Fitting a nanobody to a flavin reductase family protein

How does a small binding domain hold a surface that is both acidic and greasy? The site studied here, on a flavin reductase family protein from Aliiroseovarius, sets several aspartates among leucine, alanine, valine, proline and tyrosine. A binder needs positive charge for the first group and well-fitted nonpolar surface for the second, without letting either spoil the other. The binder is a nanobody, a single antibody domain that makes contact mainly through three loops, CDR1 to CDR3. All structures and outcomes below are computed from models and interface scores; none was measured at the bench.

Target sequence: MFYEPKNGHGLPHNPFNALIVPRPIAWISTRGSDGSDNLAPYSFFNGAAYEPPQVMFASTSGKGDRKLGKDTLDNINANGVFCIHMVGDTLTDAMNLTSGSYPRDVDEIALADLERVECNTIAAARLPAAPAALECKLTRITRLPGDENLVCFGEVTGIHLHDDCMVDGMFDITLARPLARLGYRDYTVVTDKFTLNRPGE
Starting binder sequence: DVQLQASGGGSVQAGGSLRLSCVASQNIVDEYVFGWYRQVPGSQRERVALIYEDLIHYAGSVEGRFTISRDNAKNSIYLQMNNLKPEDSAVYYCRAVRSKIYWGQGTQVTVSS

Numbering simply counts along each chain, not by an antibody scheme. The starting design is the first reference, and a candidate replaces it only when predicted to bind better.

1. Take Y52L + L55Y + R95S. In the reference, binder Y52 (CDR2) packs against target Y102 and P103, and L55 (CDR2) against S101 and Y102. R95 (CDR3) forms a salt bridge with D113 and hydrogen bonds to the backbone of A110 and L111. Does this variant retain less predicted affinity for the target than the reference? Yes, far less, so the reference stays. The model finds no placement it trusts, leaving no new contacts to read. Losing the positive charge opposite D113 may contribute, but the three changes cannot be separated.

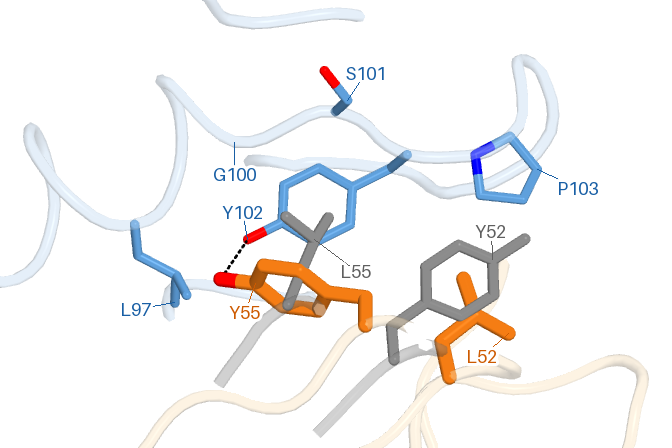
Close-up of Y52L and L55Y near target L97, G100, S101, Y102 and P103, with the old side chains gray, the new ones orange and the target's residues blue. In every panel, a dashed line is a polar contact in that particular model; the text follows the consensus of the predictions, so the two can differ.

2. Now consider H57E + V97F + I101S. Binder H57 (CDR2) hydrogen-bonds to target D93 and packs on L97; in CDR3, V97 rests on L111 and I101 on A110. How does the variant compare with the reference in predicted affinity? It falls far short, and the reference is unchanged. Again the complex has no reliable modelled pose. Glutamate would bring negative charge towards D93, a plausible source of repulsion, though the other two changes may share the blame.

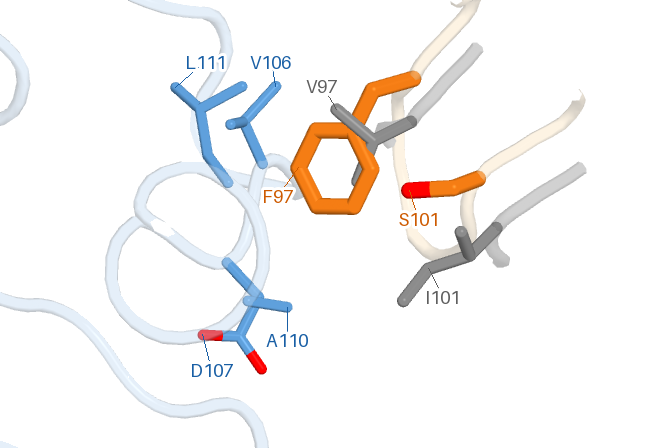
Close-up of V97F and I101S near target V106, D107, A110 and L111.

3. The next candidate is R95T + V97W + I101T, all in CDR3. The old residues are the arginine that pairs with target D113, the valine on L111 and the isoleucine on A110. Does the combination make the predicted association less stable? Yes, much less stable, and the reference is kept. No dependable pose emerges, so the contacts cannot say which change matters most. Threonine, like serine in the first candidate, has no charge to offer D113.

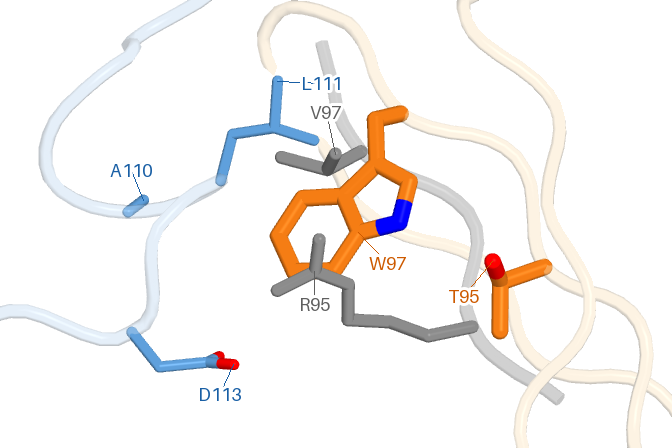
Close-up of R95T and V97W near target A110, L111 and D113.

4. R95Y tests that arginine alone, with its salt bridge to target D113 and its hydrogen bonds to the backbone of A110 and L111. True or false: the change would cost the binder some of its predicted binding? True; binding is predicted to weaken, and R95 stays. Y95 makes no lasting contact. Binder R45 picks up a salt bridge with D113, but Y37 loses its hydrogen bond and R47 its salt bridge to that same aspartate. The likely reason is that tyrosine cannot replace arginine's positive charge.

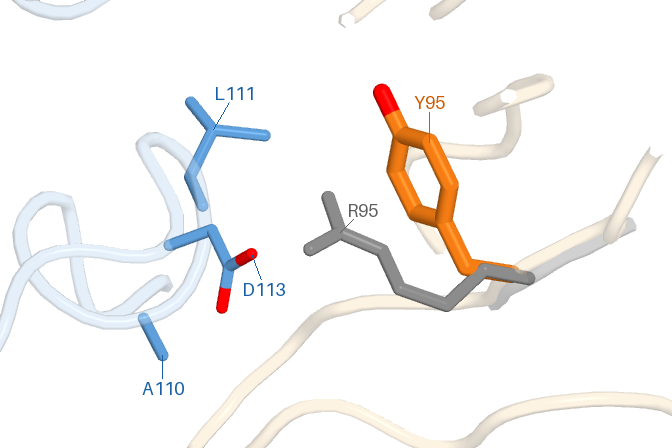
Close-up of R95Y near target A110, L111 and D113.

5. Y52L + H57F + R98L returns to Y52, on target Y102 and P103, and H57, bonded to D93 and packed on L97. It adds R98 (CDR3), which packs on P103 and D105, forms a salt bridge with D105 and shares a backbone-to-backbone hydrogen bond with D107. Is less predicted affinity retained than in the reference? Yes, far less, and the reference stands. The model gives no trustworthy pose. Leucine removes the charge facing D105, a likely handicap, but the loss belongs to the group.

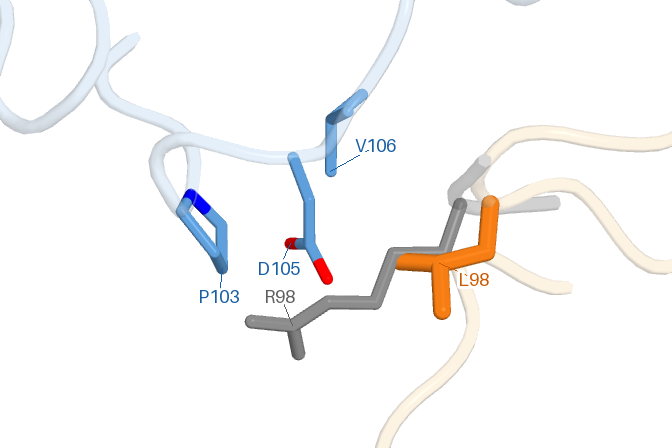
Close-up of R98L near target P103, D105 and V106.

6. Y52F isolates position 52, where the tyrosine packs on target Y102 and P103. How does the variant compare with the reference in predicted affinity? It matches it closely, so Y52 is kept. F52 still packs on P103, though its contact with Y102 is no longer listed. The aromatic ring probably does most of the work here, with the hydroxyl adding little.

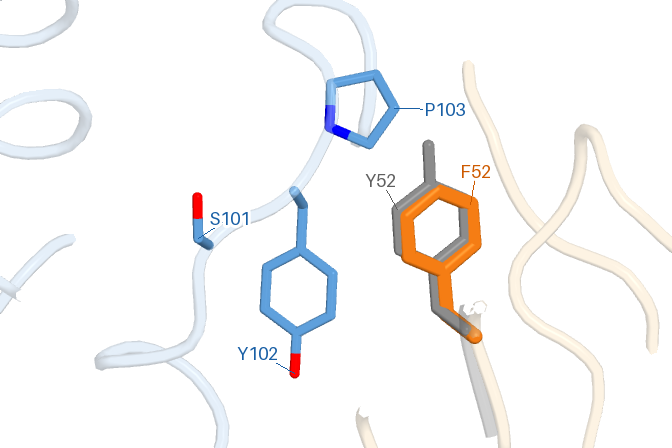
Close-up of Y52F near target S101, Y102 and P103.

7. L55Q replaces the CDR2 leucine that packs on target S101 and Y102. Does it make the predicted association less stable? No, association is predicted to become more stable, and Q55 enters the reference. The glutamine packs on G100 and S101 and hydrogen-bonds to the backbone of S101. A polar side chain can make that bond and leucine cannot, which probably explains the gain.

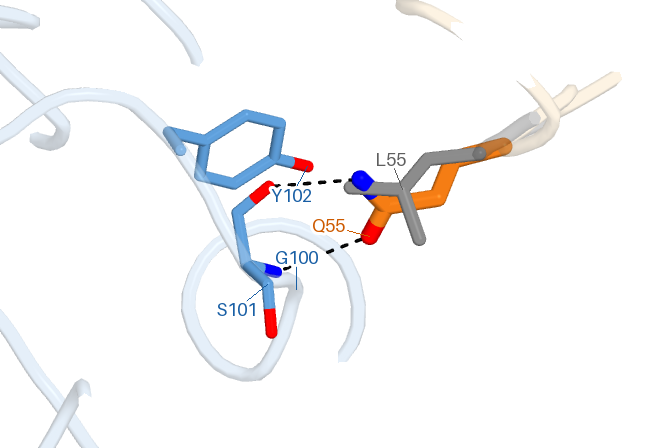
Close-up of L55Q near target G100, S101 and Y102.

8. V33I + Q55T + V97W + S99E starts from that new reference. Binder V33 (CDR1) packs on target Y102, V106 and L111; Q55 holds the backbone of S101; V97 touches L111; and S99 (CDR3) shares a backbone-to-backbone hydrogen bond with D105. True or false: this would cost predicted binding? True, a great deal is lost, and none of the four is carried forward. No confident arrangement remains to inspect. E99 would put negative charge near D105, one possible cause among four changes.

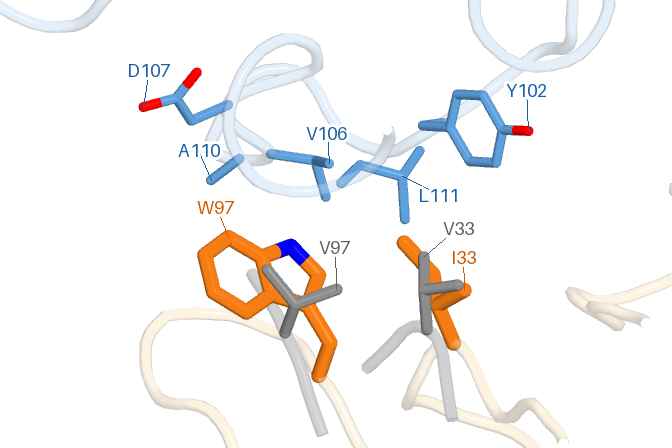
Close-up of V33I and V97W near target Y102, V106, D107, A110 and L111.

9. E31I alters a CDR1 residue that only grazes target P103. Does the variant retain less predicted affinity than the reference? Yes, it retains less, and E31 remains. I31 has no steady contact with the target. So slight a touch lost does not really explain the result.

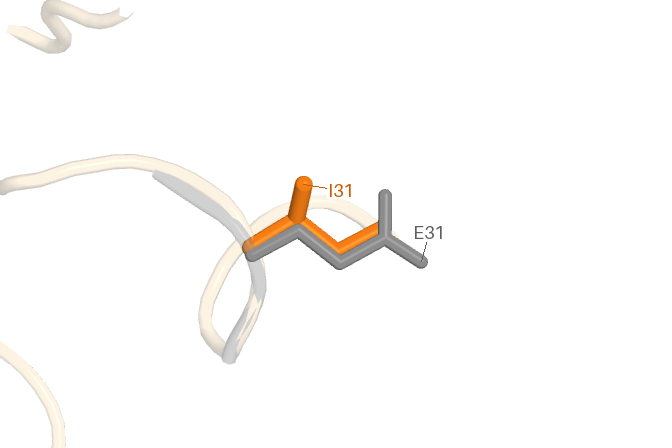
Close-up of E31I, with no target residue near enough to be drawn.

10. S99R + K100G + I101M changes three neighbors in CDR3. S99 has its backbone bond to target D105, K100 has no steady contact, and I101 packs on A110. How does the candidate compare in predicted affinity? It is about level, so the reference is retained. R99 keeps the backbone bond and adds a salt bridge, packing and a backbone-directed hydrogen bond at target D34, while M101 loses A110. The gain and the loss may offset each other, but the group does not prove it.

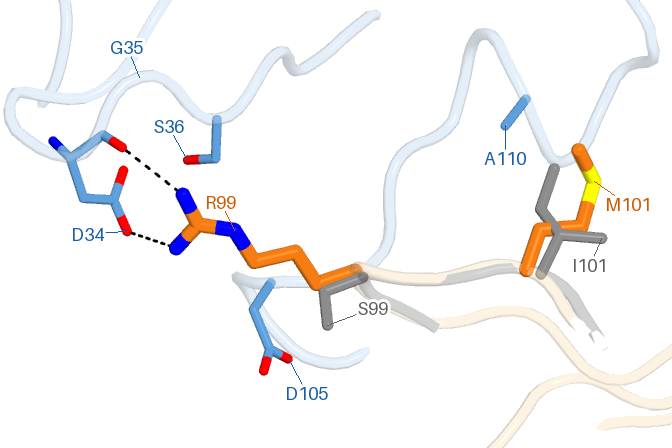
Close-up of S99R and I101M near target D34, G35, S36, D105 and A110.

11. In Y32F + L50M + V97Y + I101M, binder Y32 (CDR1) has no steady contact, L50 (CDR2) packs on target L97, V97 on L111 and I101 on A110. Is the predicted association less stable? No, it is more stable, and all four changes join the reference. Y97 now reaches V106, D107, A110 and L111 and hydrogen-bonds to the backbone of D107. M50 touches L97 and Y102, M101 keeps A110, and F32 stays out of contact. Elsewhere, R47 gains packing on A112 and G60 a backbone hydrogen bond to D93, while R95 loses its bond to A110 and R98 its backbone bond to D107. Tyrosine's mix of ring and polar group suits this mixed patch, though the credit is shared.

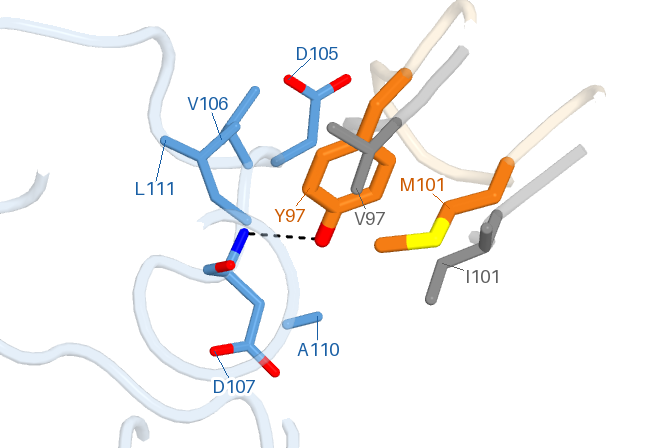
Close-up of V97Y and I101M near target D105, V106, D107, A110 and L111.

12. S99R now comes alone. In the current reference, S99 hydrogen-bonds to target D105. True or false: the change would cost predicted binding? False; binding is predicted to hold about level, and S99 stays for now. R99 forms a salt bridge with D105, packs on it and makes a backbone-to-backbone hydrogen bond, while G60 loses its bond to D93. Opposite charges suit each other here, yet the new pairing brings no clear net gain.

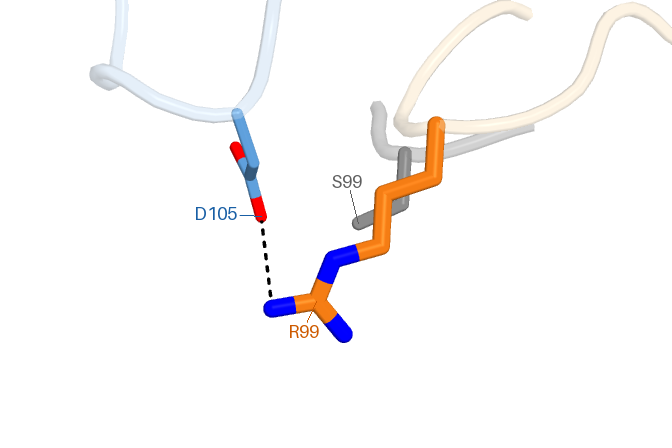
Close-up of S99R near target D105.

13. E31K + A59N + S99R puts the same arginine beside two other changes. E31 has no steady contact, A59 (CDR2) just brushes target D93, and S99 bonds to D105. Is less predicted affinity retained? No, more is retained, and all three are carried forward. R99 makes the same D105 contacts as before, K31 touches nothing steadily, N59 still only brushes D93, and M50 loses Y102. Since S99R alone was level, the benefit seems to need one or both partners, but the contacts do not show how.

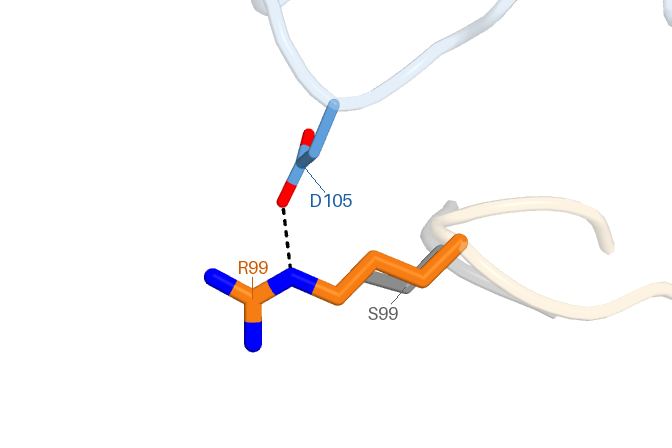
Close-up of S99R near target D105.

14. Y97W replaces the tyrosine that packs on target V106, D107, A110 and L111 and hydrogen-bonds to the backbone of D107. How does it compare in predicted affinity? It falls far short, so Y97 stays. W97 keeps V106 and L111 but loses A110 and D107, including the hydrogen bond. M50 regains Y102, while R99 loses its backbone bond to D105. A large aromatic ring alone apparently does not make up for the lost contacts.

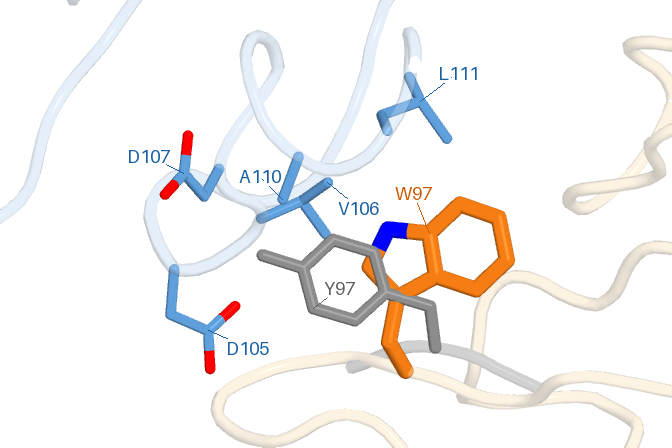
Close-up of Y97W near target D105, V106, D107, A110 and L111.

15. Y52H revisits the residue packed on target Y102 and P103. Does it make the predicted association less stable? No, stability is about the same, and Y52 is kept. H52 packs on the same two residues. Histidine is also aromatic, which fits the earlier result with phenylalanine.

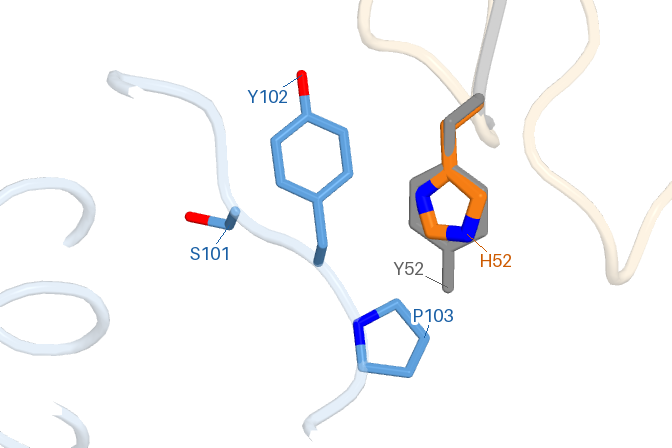
Close-up of Y52H near target S101, Y102 and P103.

16. I56L is a change between two greasy side chains of equal size in CDR2, at a position without steady target contact. True or false: it would cost predicted binding? False; binding is predicted to improve, and L56 joins the reference. The new leucine does not touch the target either, so the contacts leave the gain unexplained.

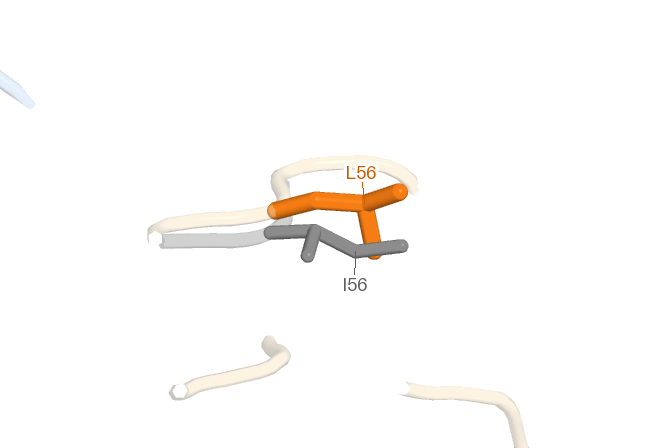
Close-up of I56L, with no target residue near enough to be drawn.

17. V33L + R98H + M101Y touches three contact positions: V33 on target Y102, V106 and L111; R98 packed on P103 and D105 and salt-bridged to D105; and M101 on A110. Is less predicted affinity retained? Yes, far less, and the reference is unchanged. L33 loses V106 and H98 has no steady contact. Y101 keeps A110 and adds a hydrogen bond to its backbone, but neighboring Y97 loses V106 and D107. Histidine carries less positive charge than arginine, a likely weakness opposite D105, though the changes are not separated.

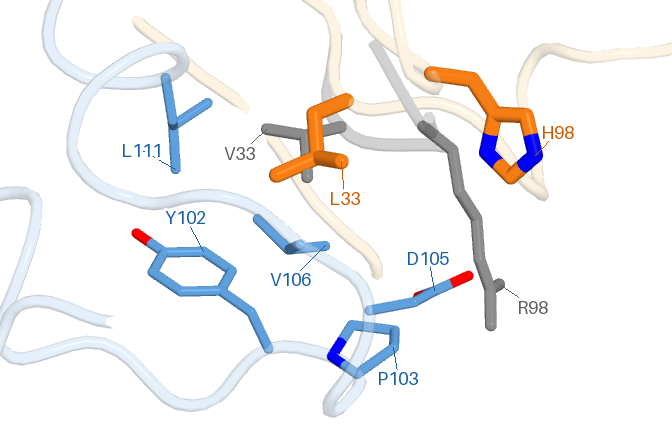
Close-up of V33L and R98H near target Y102, P103, D105, V106 and L111.

18. M50L + Q55L + Y97V + M101I restores the starting residue at four positions. M50 packs on target L97, Q55 on G100 and S101 with its bond to the S101 backbone, Y97 on its four-residue patch with its bond to D107, and M101 on A110. How does the variant compare in predicted affinity? It falls far short, and the reference holds. L50 packs on L97 and L111, L55 on S101 and Y102, and I101 on A110, but V97 merely grazes L111. R95 and R98 regain backbone bonds to A110 and D107, while H57 loses packing on D93 and N96, and R99 trades its salt bridge from D105 to D34. The smaller, nonpolar V97 cannot replace Y97's side-chain hydrogen bond, which may be part of the loss.

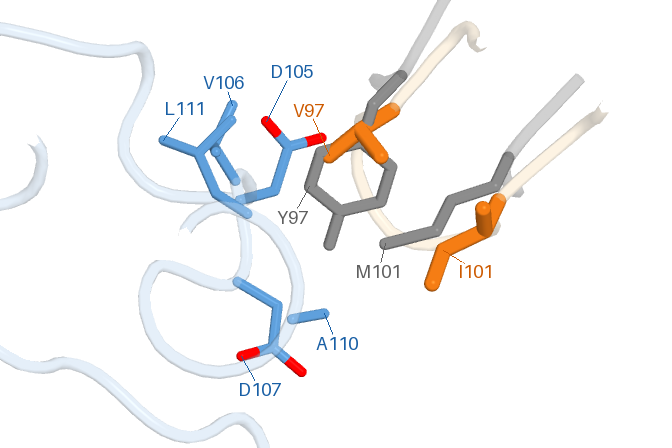
Close-up of Y97V and M101I near target D105, V106, D107, A110 and L111.

The best design overall is therefore the reference set by I56L, predicted to bind far better than the starting design. It carries E31K, Y32F, L50M, L55Q, I56L, A59N, V97Y, S99R and I101M.

Final binder sequence: DVQLQASGGGSVQAGGSLRLSCVASQNIVDKFVFGWYRQVPGSQRERVAMIYEDQLHYNGSVEGRFTISRDNAKNSIYLQMNNLKPEDSAVYYCRAYRRKMYWGQGTQVTVSS

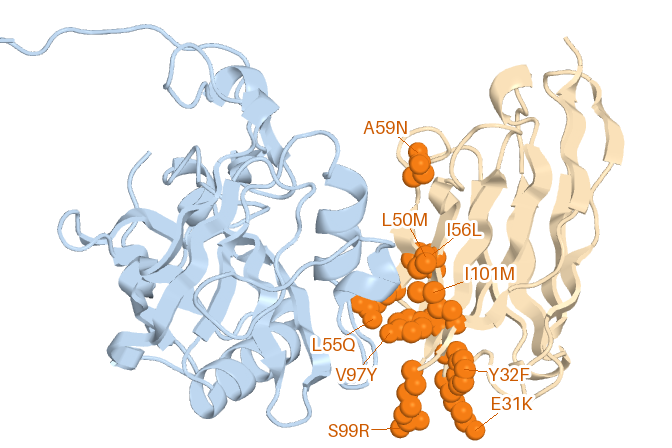
The whole final complex, with the target pale blue, the binder pale orange and the side chains that differ from the start shown as orange spheres.

What does this target want from a binder? The predictions favor positive charge facing its aspartates. R95 opposite D113 has the clearest support: tyrosine alone weakens the design, and serine and threonine appear only in failing groups. R98 opposite D105 looks similar, but leucine and histidine were tried there only in company. R47, bridging D93 and D113, was never varied. R99 also pairs with D105, though alone it adds no clear benefit.

Between the charges, shape and polarity both count. Position 97 favors tyrosine, which combines broad packing with a hydrogen bond; tryptophan is a poor substitute. Position 52 accepts tyrosine, phenylalanine or histidine, so an aromatic ring seems to be enough, while leucine appears only in failing groups. Position 55 favors glutamine over leucine, for its bond to the S101 backbone. V33, H57, M50 and M101 complete the contact surface, but their preferences are less certain because they changed only alongside others.

The predictions advise against removing R95, placing acidic side chains near the aspartates, or assuming that a bigger ring packs better. They also advise against ignoring residues outside the contact surface: changes at 31 and 56 shift the predictions for reasons the contacts do not reveal.